# Designing a minibinder against a YhcG N-terminal domain

The target was a YhcG N-terminal domain-containing protein from the FCB group.

Target sequence: MAKEKNIQSINNSLFNELSQLIQQSQSQFVIQANSSLTTLFWHIGTRINKEILQSKRAEYAKQIVSTVSTQLKAKYGRNFELRNLRRMMQFAEQFTDIETIIPLAKHLSWSHFVELLPLKNQEAKLFYAHAAANHALGIRDLRKQISTKTFERTDIANSQNTSNHPAIHNNFKDPYFWDFLGLPPYS

Starting binder sequence: HMTEEEREKRFRYLIKRIKELNEKFAKSGADLHKAFENGDDEKFAKNYKALAYYAEEHQKALEELASL

The predicted pose of the binder on its target:
């Protein structure tokens, strides 16, 4: 009894230390992956928007986006499907300052930003982005807050004081991240 | 079946490798963005594939670590 209890206590301490090291490594990797993927998509959207603005021709705009999609999708996969390229363009148009994006991208996946794109109110967009980052909201919870109009019902100064830790390993389920790697998504 | 000494040695190796993969991923991410801005298609493709490789190796290392 006492010998087994001492062995179990030692194993629990080792397990806690190893679990902490694993969680720290996963957290650092997810931050880097989210930041890299989202920032890349922002740059791609910015570059396409700039090219279209300089041409000032609508037919050229349709052609260049379609051409870029076909070439990038063939080489790099489904993340560069036409619909997602258009989302990158919207993203860069709606978030013109990369310095706003960098801190959010450490906690949000591309899917989170995709959910924010339809919002027309910029203050609401930032409110939901910060709420999702601060409370480690998954996509379902973010959609629920948007659909129930939490921004409109909440005193903005106090709405973000929930003490949830970020669920960083949950971002490994993001389909755009797995498409980026060329791996099948987790179910 | 591994000895306790072999298992501990493997744990230390995997933690070190995961740290190295994190560093390489970050560098290739920065190089990818720089290559995109410069229009360097060769460096862009190289770093895009490198990011995928480092992420896959990171996942394999985590899976092995969990199995020890």
């Amino acid at each position: 009894m006492a010998k087994e209890k001492n062995i179990q206590s030692i194993n629990n301490s080792l397990f806690n230390e190893l679990s902490q090291l694993i969680q720290q490594s996963q957290s650092q990797f997810v931050i880097q992956a989210n930041s890299s993927l989202t920032t890349l998509f922002w740059h791609i959207g910015t570059r396409i928007n700039k090219e279209i603005l300089q041409s000032k021709r609508a037919e050229y705009a349709k052609q260049i986006v379609s051409t870029v999609s076909t070439q990038l999708k063939a080489k790099y996969g489904r993340n560069f499907e036409l619909r997602n390229l258009r989302r990158m363009m919207q993203f860069a148009e709606q978030f013109t300052d990369i310095e706003t994006i960098i801190p959010l991208a450490k906690h949000l996946s591309w899917s989170h930003f995709v959910e924010l794109l339809p919002l027309k109110n910029q203050e609401a967009k930032l409110f939901y982005a910060h709420a999702a980052a601060n409370h480690a909201l998954g996509i379902r919870d973010l959609r629920k807050q948007i659909s129930t109009k939490t921004f409109e019902r909440t005193d903005i100064a106090n709405s973000q004081n929930t003490s949830n830790h970020p669920a960083i390993h949950n971002n490994f389920k993001d389909p755009y991240f797995w498409d980026f790697l060329g791996l099948p998504p987790y179910s | 079946h591994m000895t306790e000494e072999e298992r501990e040695k493997r744990f230390r190796y995997l933690i070190k490798r995961i740290k190295e993969l994190n560093e390489k991923f970050a560098k290739s991410g920065a190089d990818l963005h720089k290559a995109f801005e410069n229009g360097d298609d060769e460096k862009f493709a190289k770093n895009y594939k490198a990011l995928a490789y480092y992420a896959e190796e990171h996942q394999k290392a985590l899976e092995e670590l969990a199995s020890l």

All structures and binding outcomes here were computed, and none was measured experimentally.

## 1. F36D + L65F

Our model suggested that F36D + L65F hindered recognition of the target. These mutations put a charge in binder helix 1 and an aromatic ring in helix 2. Neither the variant nor the starting design docked convincingly, so contacts could not explain the decline. The starting design remained the current lead.

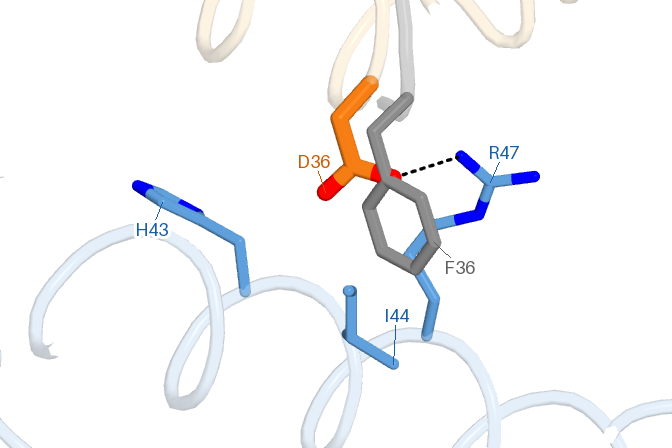
Binder F36D with target H43, I44 and R47, with the old side chain gray, the new one orange and target residues blue. Each close-up shows one of several predicted models, with close polar atoms joined by dashes; only those that persist from model to model count as bonds in the text.

## 2. A45D + H58F

A45D + H58F, both in helix 2, greatly strengthened the predicted interaction. A defined binding mode emerged: binder D45 formed a salt bridge with target K75 and a hydrogen bond to Y76, while binder F58 rested against target Q26, F29 and F172. Charge pairing and aromatic packing may have anchored the helix together, though their contributions were not separated. The variant became the current lead.

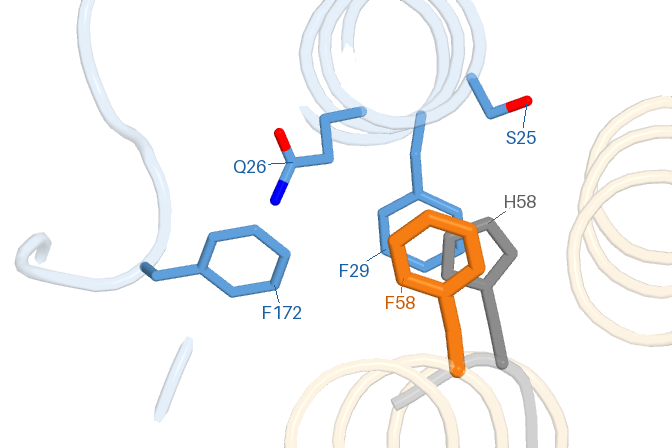
Binder H58F with target S25, Q26, F29 and F172.

## 3. E37L

Judged against the current lead, E37L conferred improved predicted binding. In helix 1, the glutamate had both touched and hydrogen-bonded to target H43. Leucine kept only the packing, and binder F58 gained contact with target S25. Removing a charge that was costly to shield from water perhaps outweighed the lost bond. E37L was carried forward.

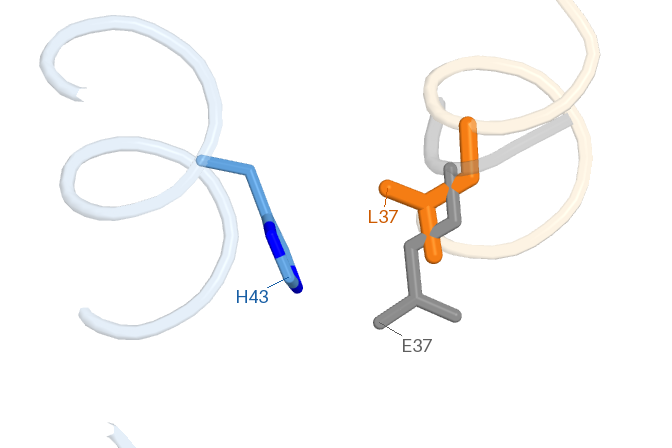
Binder E37L with target H43.

## 4. A55V + F58Y

Our model suggested that A55V + F58Y impaired recognition. Binder A55 had touched target F29 and L181, and valine additionally reached F177, W178 and L183. Tyrosine at binder position 58 kept target Q26, F29 and F172 but lost S25. The branched valine may have crowded the site or strained helix 2, or the added hydroxyl may have suited its largely nonpolar surroundings poorly. Both mutations were discarded.

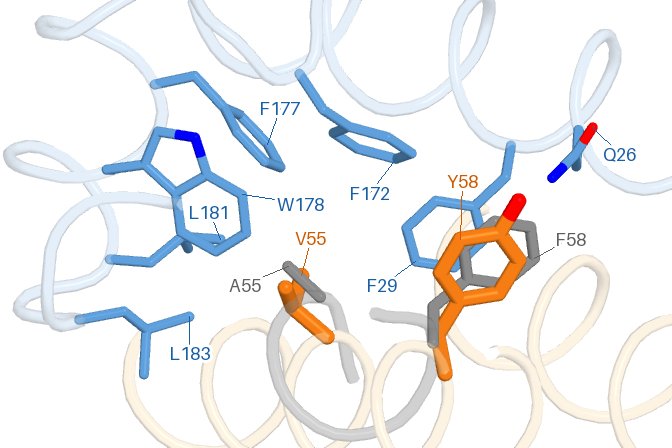
Binder F58Y and A55V with target Q26, F29, F172, F177, W178, L181 and L183.

## 5. E8L + L51F + Q59R + L62F

E8L + L51F + Q59R + L62F strengthened the modelled interaction. Binder L51 had lacked a stable partner, whereas phenylalanine reached target S36, F177, F180 and L181. Binder Q59 had only grazed target W178; arginine lay against W178 and Y186 and hydrogen-bonded to the P184 backbone. Binder F62 added target I22 to the existing Q26 contact, while position 8 made no lasting contact before or after.

Elsewhere, binder N22 lost a hydrogen bond to the target F29 backbone, and binder Y48 exchanged packing on target F80 for a bond to the F180 backbone. Fuller coverage of nonpolar surface plausibly helped, but no single mutation could be credited. All four entered the current lead.

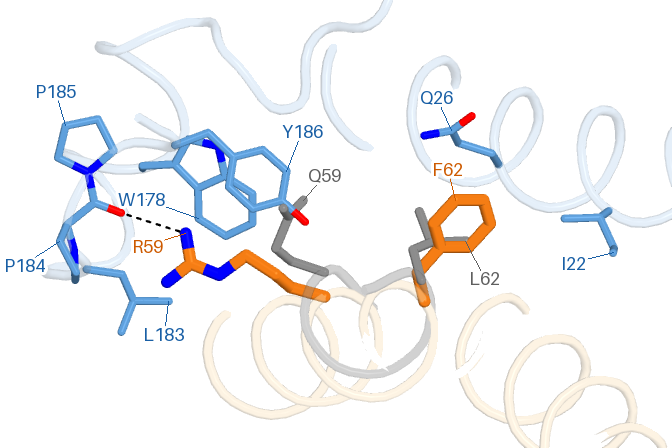
Binder Q59R and L62F with target I22, Q26, W178, L183, P184, P185 and Y186.

## 6. N22S

Compared with the current lead, N22S sharply diminished predicted binding. From helix 1, the asparagine had hydrogen-bonded to the backbone of target S25 and nestled against Q28 and F29. Serine merely brushed these residues, apparently too short to supply the same bond and packing. N22 was retained.

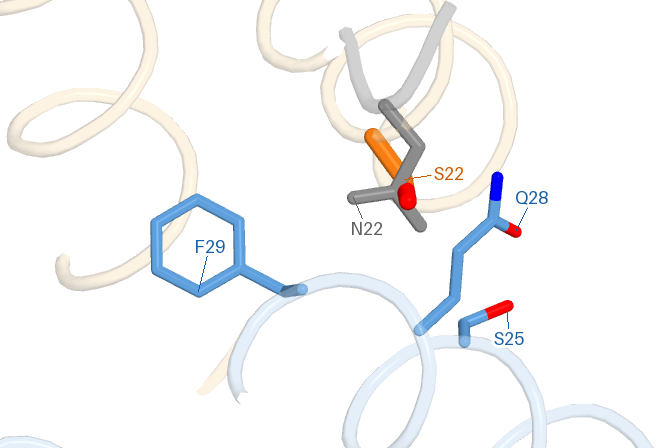
Binder N22S with target S25, Q28 and F29.

## 7. F44I + F51Y + F58L + E63F

Our model suggested that F44I + F51Y + F58L + E63F severely hindered recognition. Binder F44 had contacted target L40 and Y76, binder F51 the patch around target L181, and binder F58 target S25, F29 and F172. Binder E63 had only skimmed target Y186. The variant had no reliable docking arrangement, probably because several aromatic anchors in helix 2 changed at once. It was discarded.

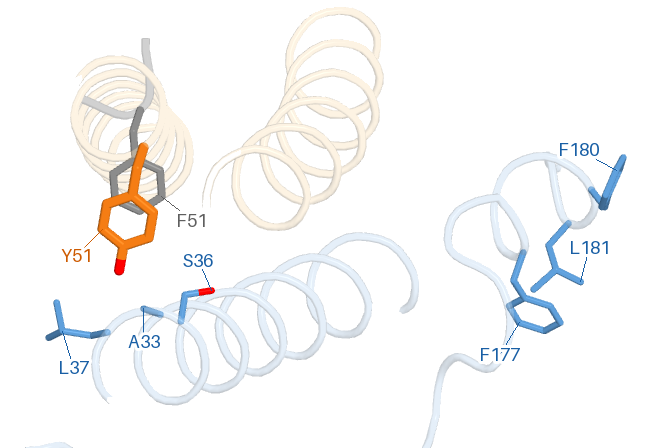
Binder F51Y with target A33, S36, L37, F177, F180 and L181.

## 8. H33N

H33N strengthened the computed interaction. In helix 1, histidine had hydrogen-bonded to the backbone of target S36 and touched S36, T39 and L40. Asparagine gave up the S36 packing but bonded to the backbones of both S36 and L40. Its compact amide, able to donate and accept hydrogen bonds, seemed a better match for this stretch of target helix. H33N joined the current lead.

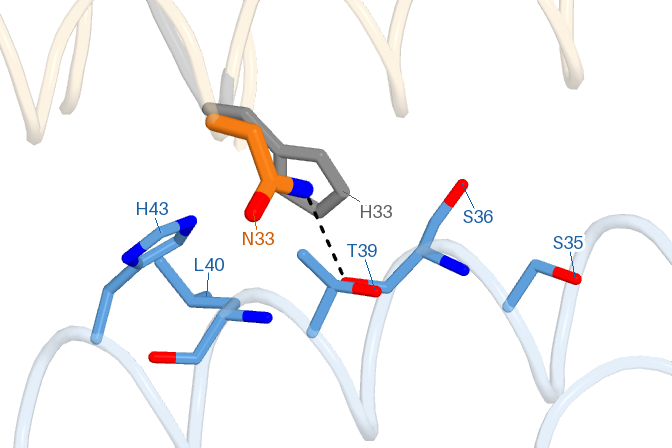
Binder H33N with target S35, S36, T39, L40 and H43.

## 9. N22Y + F51I + A55P + F58Y

Against the current lead, N22Y + F51I + A55P + F58Y conferred much poorer predicted binding. The binder shifted, and its Y22 lacked the bond to the target S25 backbone. Binder I51 touched target F180 in place of S36, L37 and L181, binder P55 only grazed target F29 and L181, and binder Y58 lost target F172. Binder E56 and R59 also lost contacts. Proline may have distorted helix 2, although any of the mutations could have contributed. None was kept.

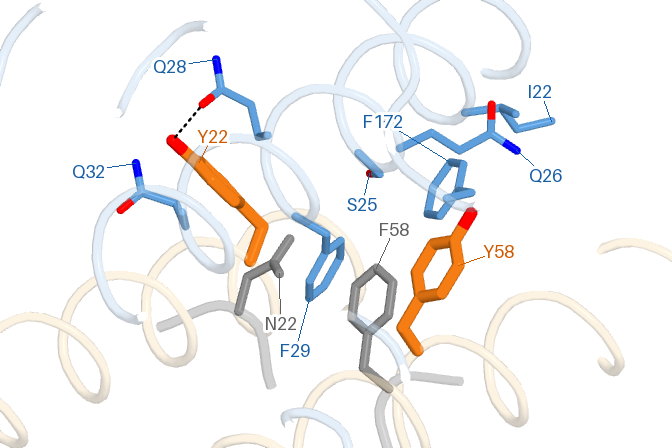
Binder F58Y and N22Y with target I22, S25, Q26, Q28, F29, Q32 and F172.

## 10. L37T + E63L

Our model suggested that L37T + E63L had little effect on recognition. Threonine at binder position 37 scarcely reached target H43, and leucine at position 63 lost the glutamate's contact with target Y186. Unless the effects cancelled, neither contact mattered much, consistent with E37L having helped mainly by removing a charge. The current lead stood.

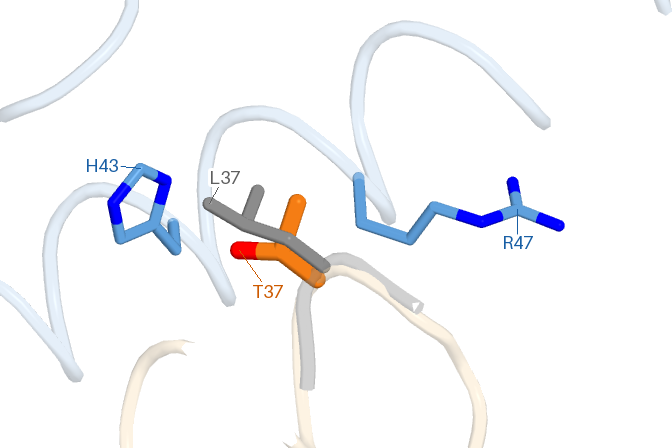
Binder L37T with target H43 and R47.

## 11. F11L

F11L left the predicted interaction essentially alone. Both side chains reached from helix 1 to target L18, suggesting that this nonpolar contact did not require a ring. F11 stayed in the current lead.

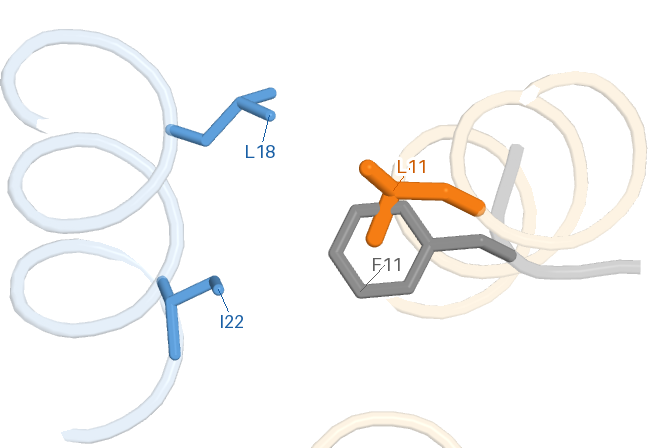
Binder F11L with target L18 and I22.

## 12. F11Q + F25L + F36R + E56A

Judged against the current lead, F11Q + F25L + F36R + E56A greatly diminished modelled binding. No dependable complex emerged. Previously, binder F11 had met target L18, binder F25 target F29, Q32 and A33, and binder E56 target L183. Binder F36 had lain among target L40, H43, I44 and R47, where arginine would bring positive charge near both nonpolar residues and another arginine. That was one plausible cause among several, and the variant was dropped.

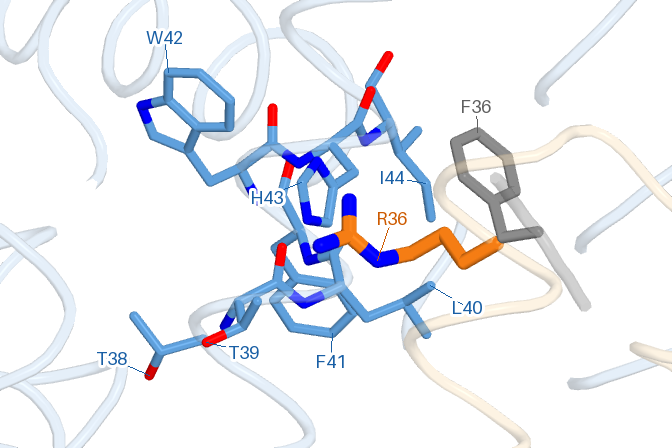
Binder F36R, with the variant laid onto the earlier design's pose, beside target T38, T39, L40, F41, W42, H43 and I44.

## 13. R59V

Our model suggested that R59V scarcely affected recognition. Valine lost the arginine's hydrogen bonds to the backbones of target P184 and P185 and its contact with Y186, but kept W178 and gained F29. Binder I15 also picked up target L21, while binder E63 lost target Y186. New nonpolar packing may have offset these losses. R59 was retained.

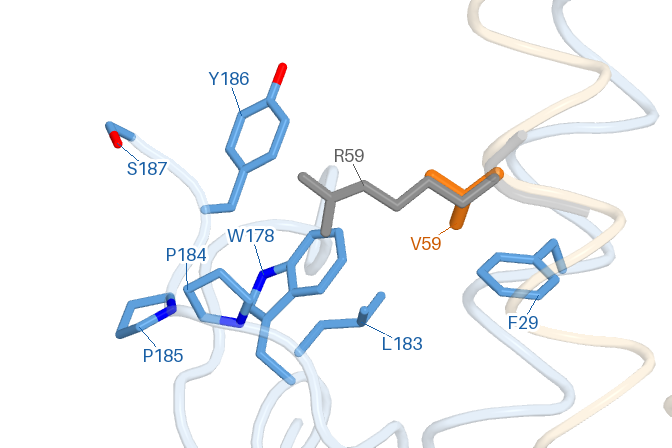
Binder R59V with target F29, W178, L183, P184, P185, Y186 and S187.

## 14. F62L

F62L left the computed interaction about the same. The restored leucine kept target Q26 and traded I22 for F172, while binder I15 took up contact with target I22. Either hydrophobic side chain seemed adequate, hinting that the gain in variant 5 owed more to its other mutations. The current lead kept F62.

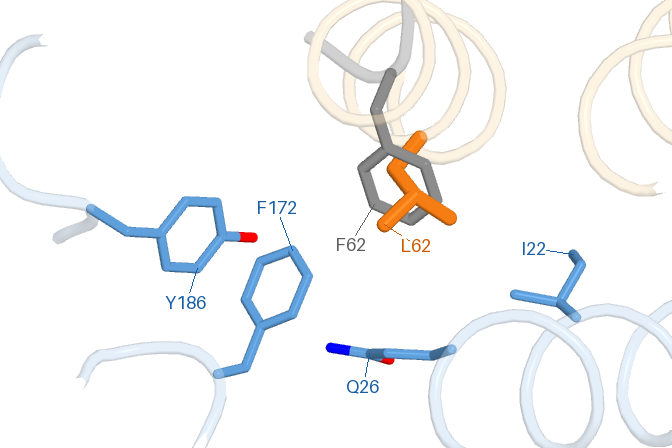
Binder F62L with target I22, Q26, F172 and Y186.

## 15. F36R + F51Y

Relative to the current lead, F36R + F51Y conferred far weaker predicted binding, and the binder no longer docked convincingly. Binder F36 had covered target L40, H43, I44 and R47, and binder F51 target S36, L37 and L181. Adding a charge and a hydroxyl to these largely nonpolar sites probably disfavored their burial. Each mutation had appeared in an earlier unfavorable variant, but neither was tested alone, and neither was kept.

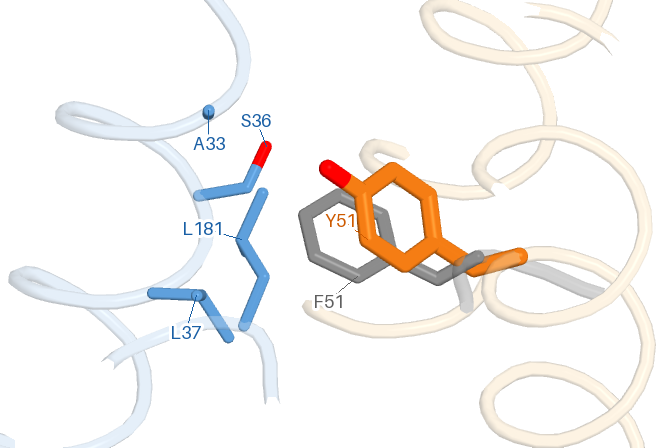
Binder F51Y, with the variant laid onto the earlier design's pose, beside target A33, S36, L37 and L181.

## The final design and the target's preferences

Variant 8 was the best overall, with a confidently modelled interface and far better predicted binding than the start. It carried E8L + H33N + E37L + A45D + L51F + H58F + Q59R + L62F.

Final binder sequence: HMTEEERLKRFRYLIKRIKELNEKFAKSGADLNKAFLNGDDEKFDKNYKAFAYYAEEFRKAFEELASL

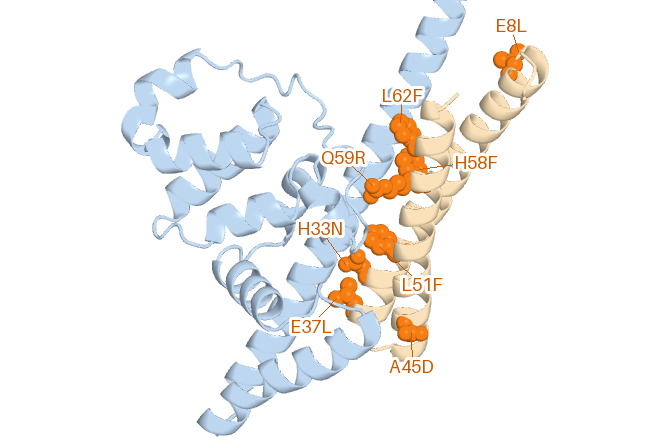
The final complex, with the target pale blue, the binder pale orange and side chains that differ from the start as orange spheres.

The predictions favored phenylalanines along both binder helices: F25 near target F29 and A33, F36 and F44 around target L40, F51 near target L37 and L181, and F58 against target F29 and F172. Most evidence for these came from combined mutations. The clearest individual preferences were for asparagine at binder positions 22 and 33, bonding to the target backbone, and for leucine over glutamate at 37. Binder D45, paired with target K75 and Y76, arrived with F58 in the step that established the interface.

Binder positions 11, 59 and 62 tolerated the aliphatic replacements tried. The predictions disfavored shortening binder N22 and, less conclusively, a charge at 36, tyrosine at 51 or 58, and valine or proline in place of the small A55.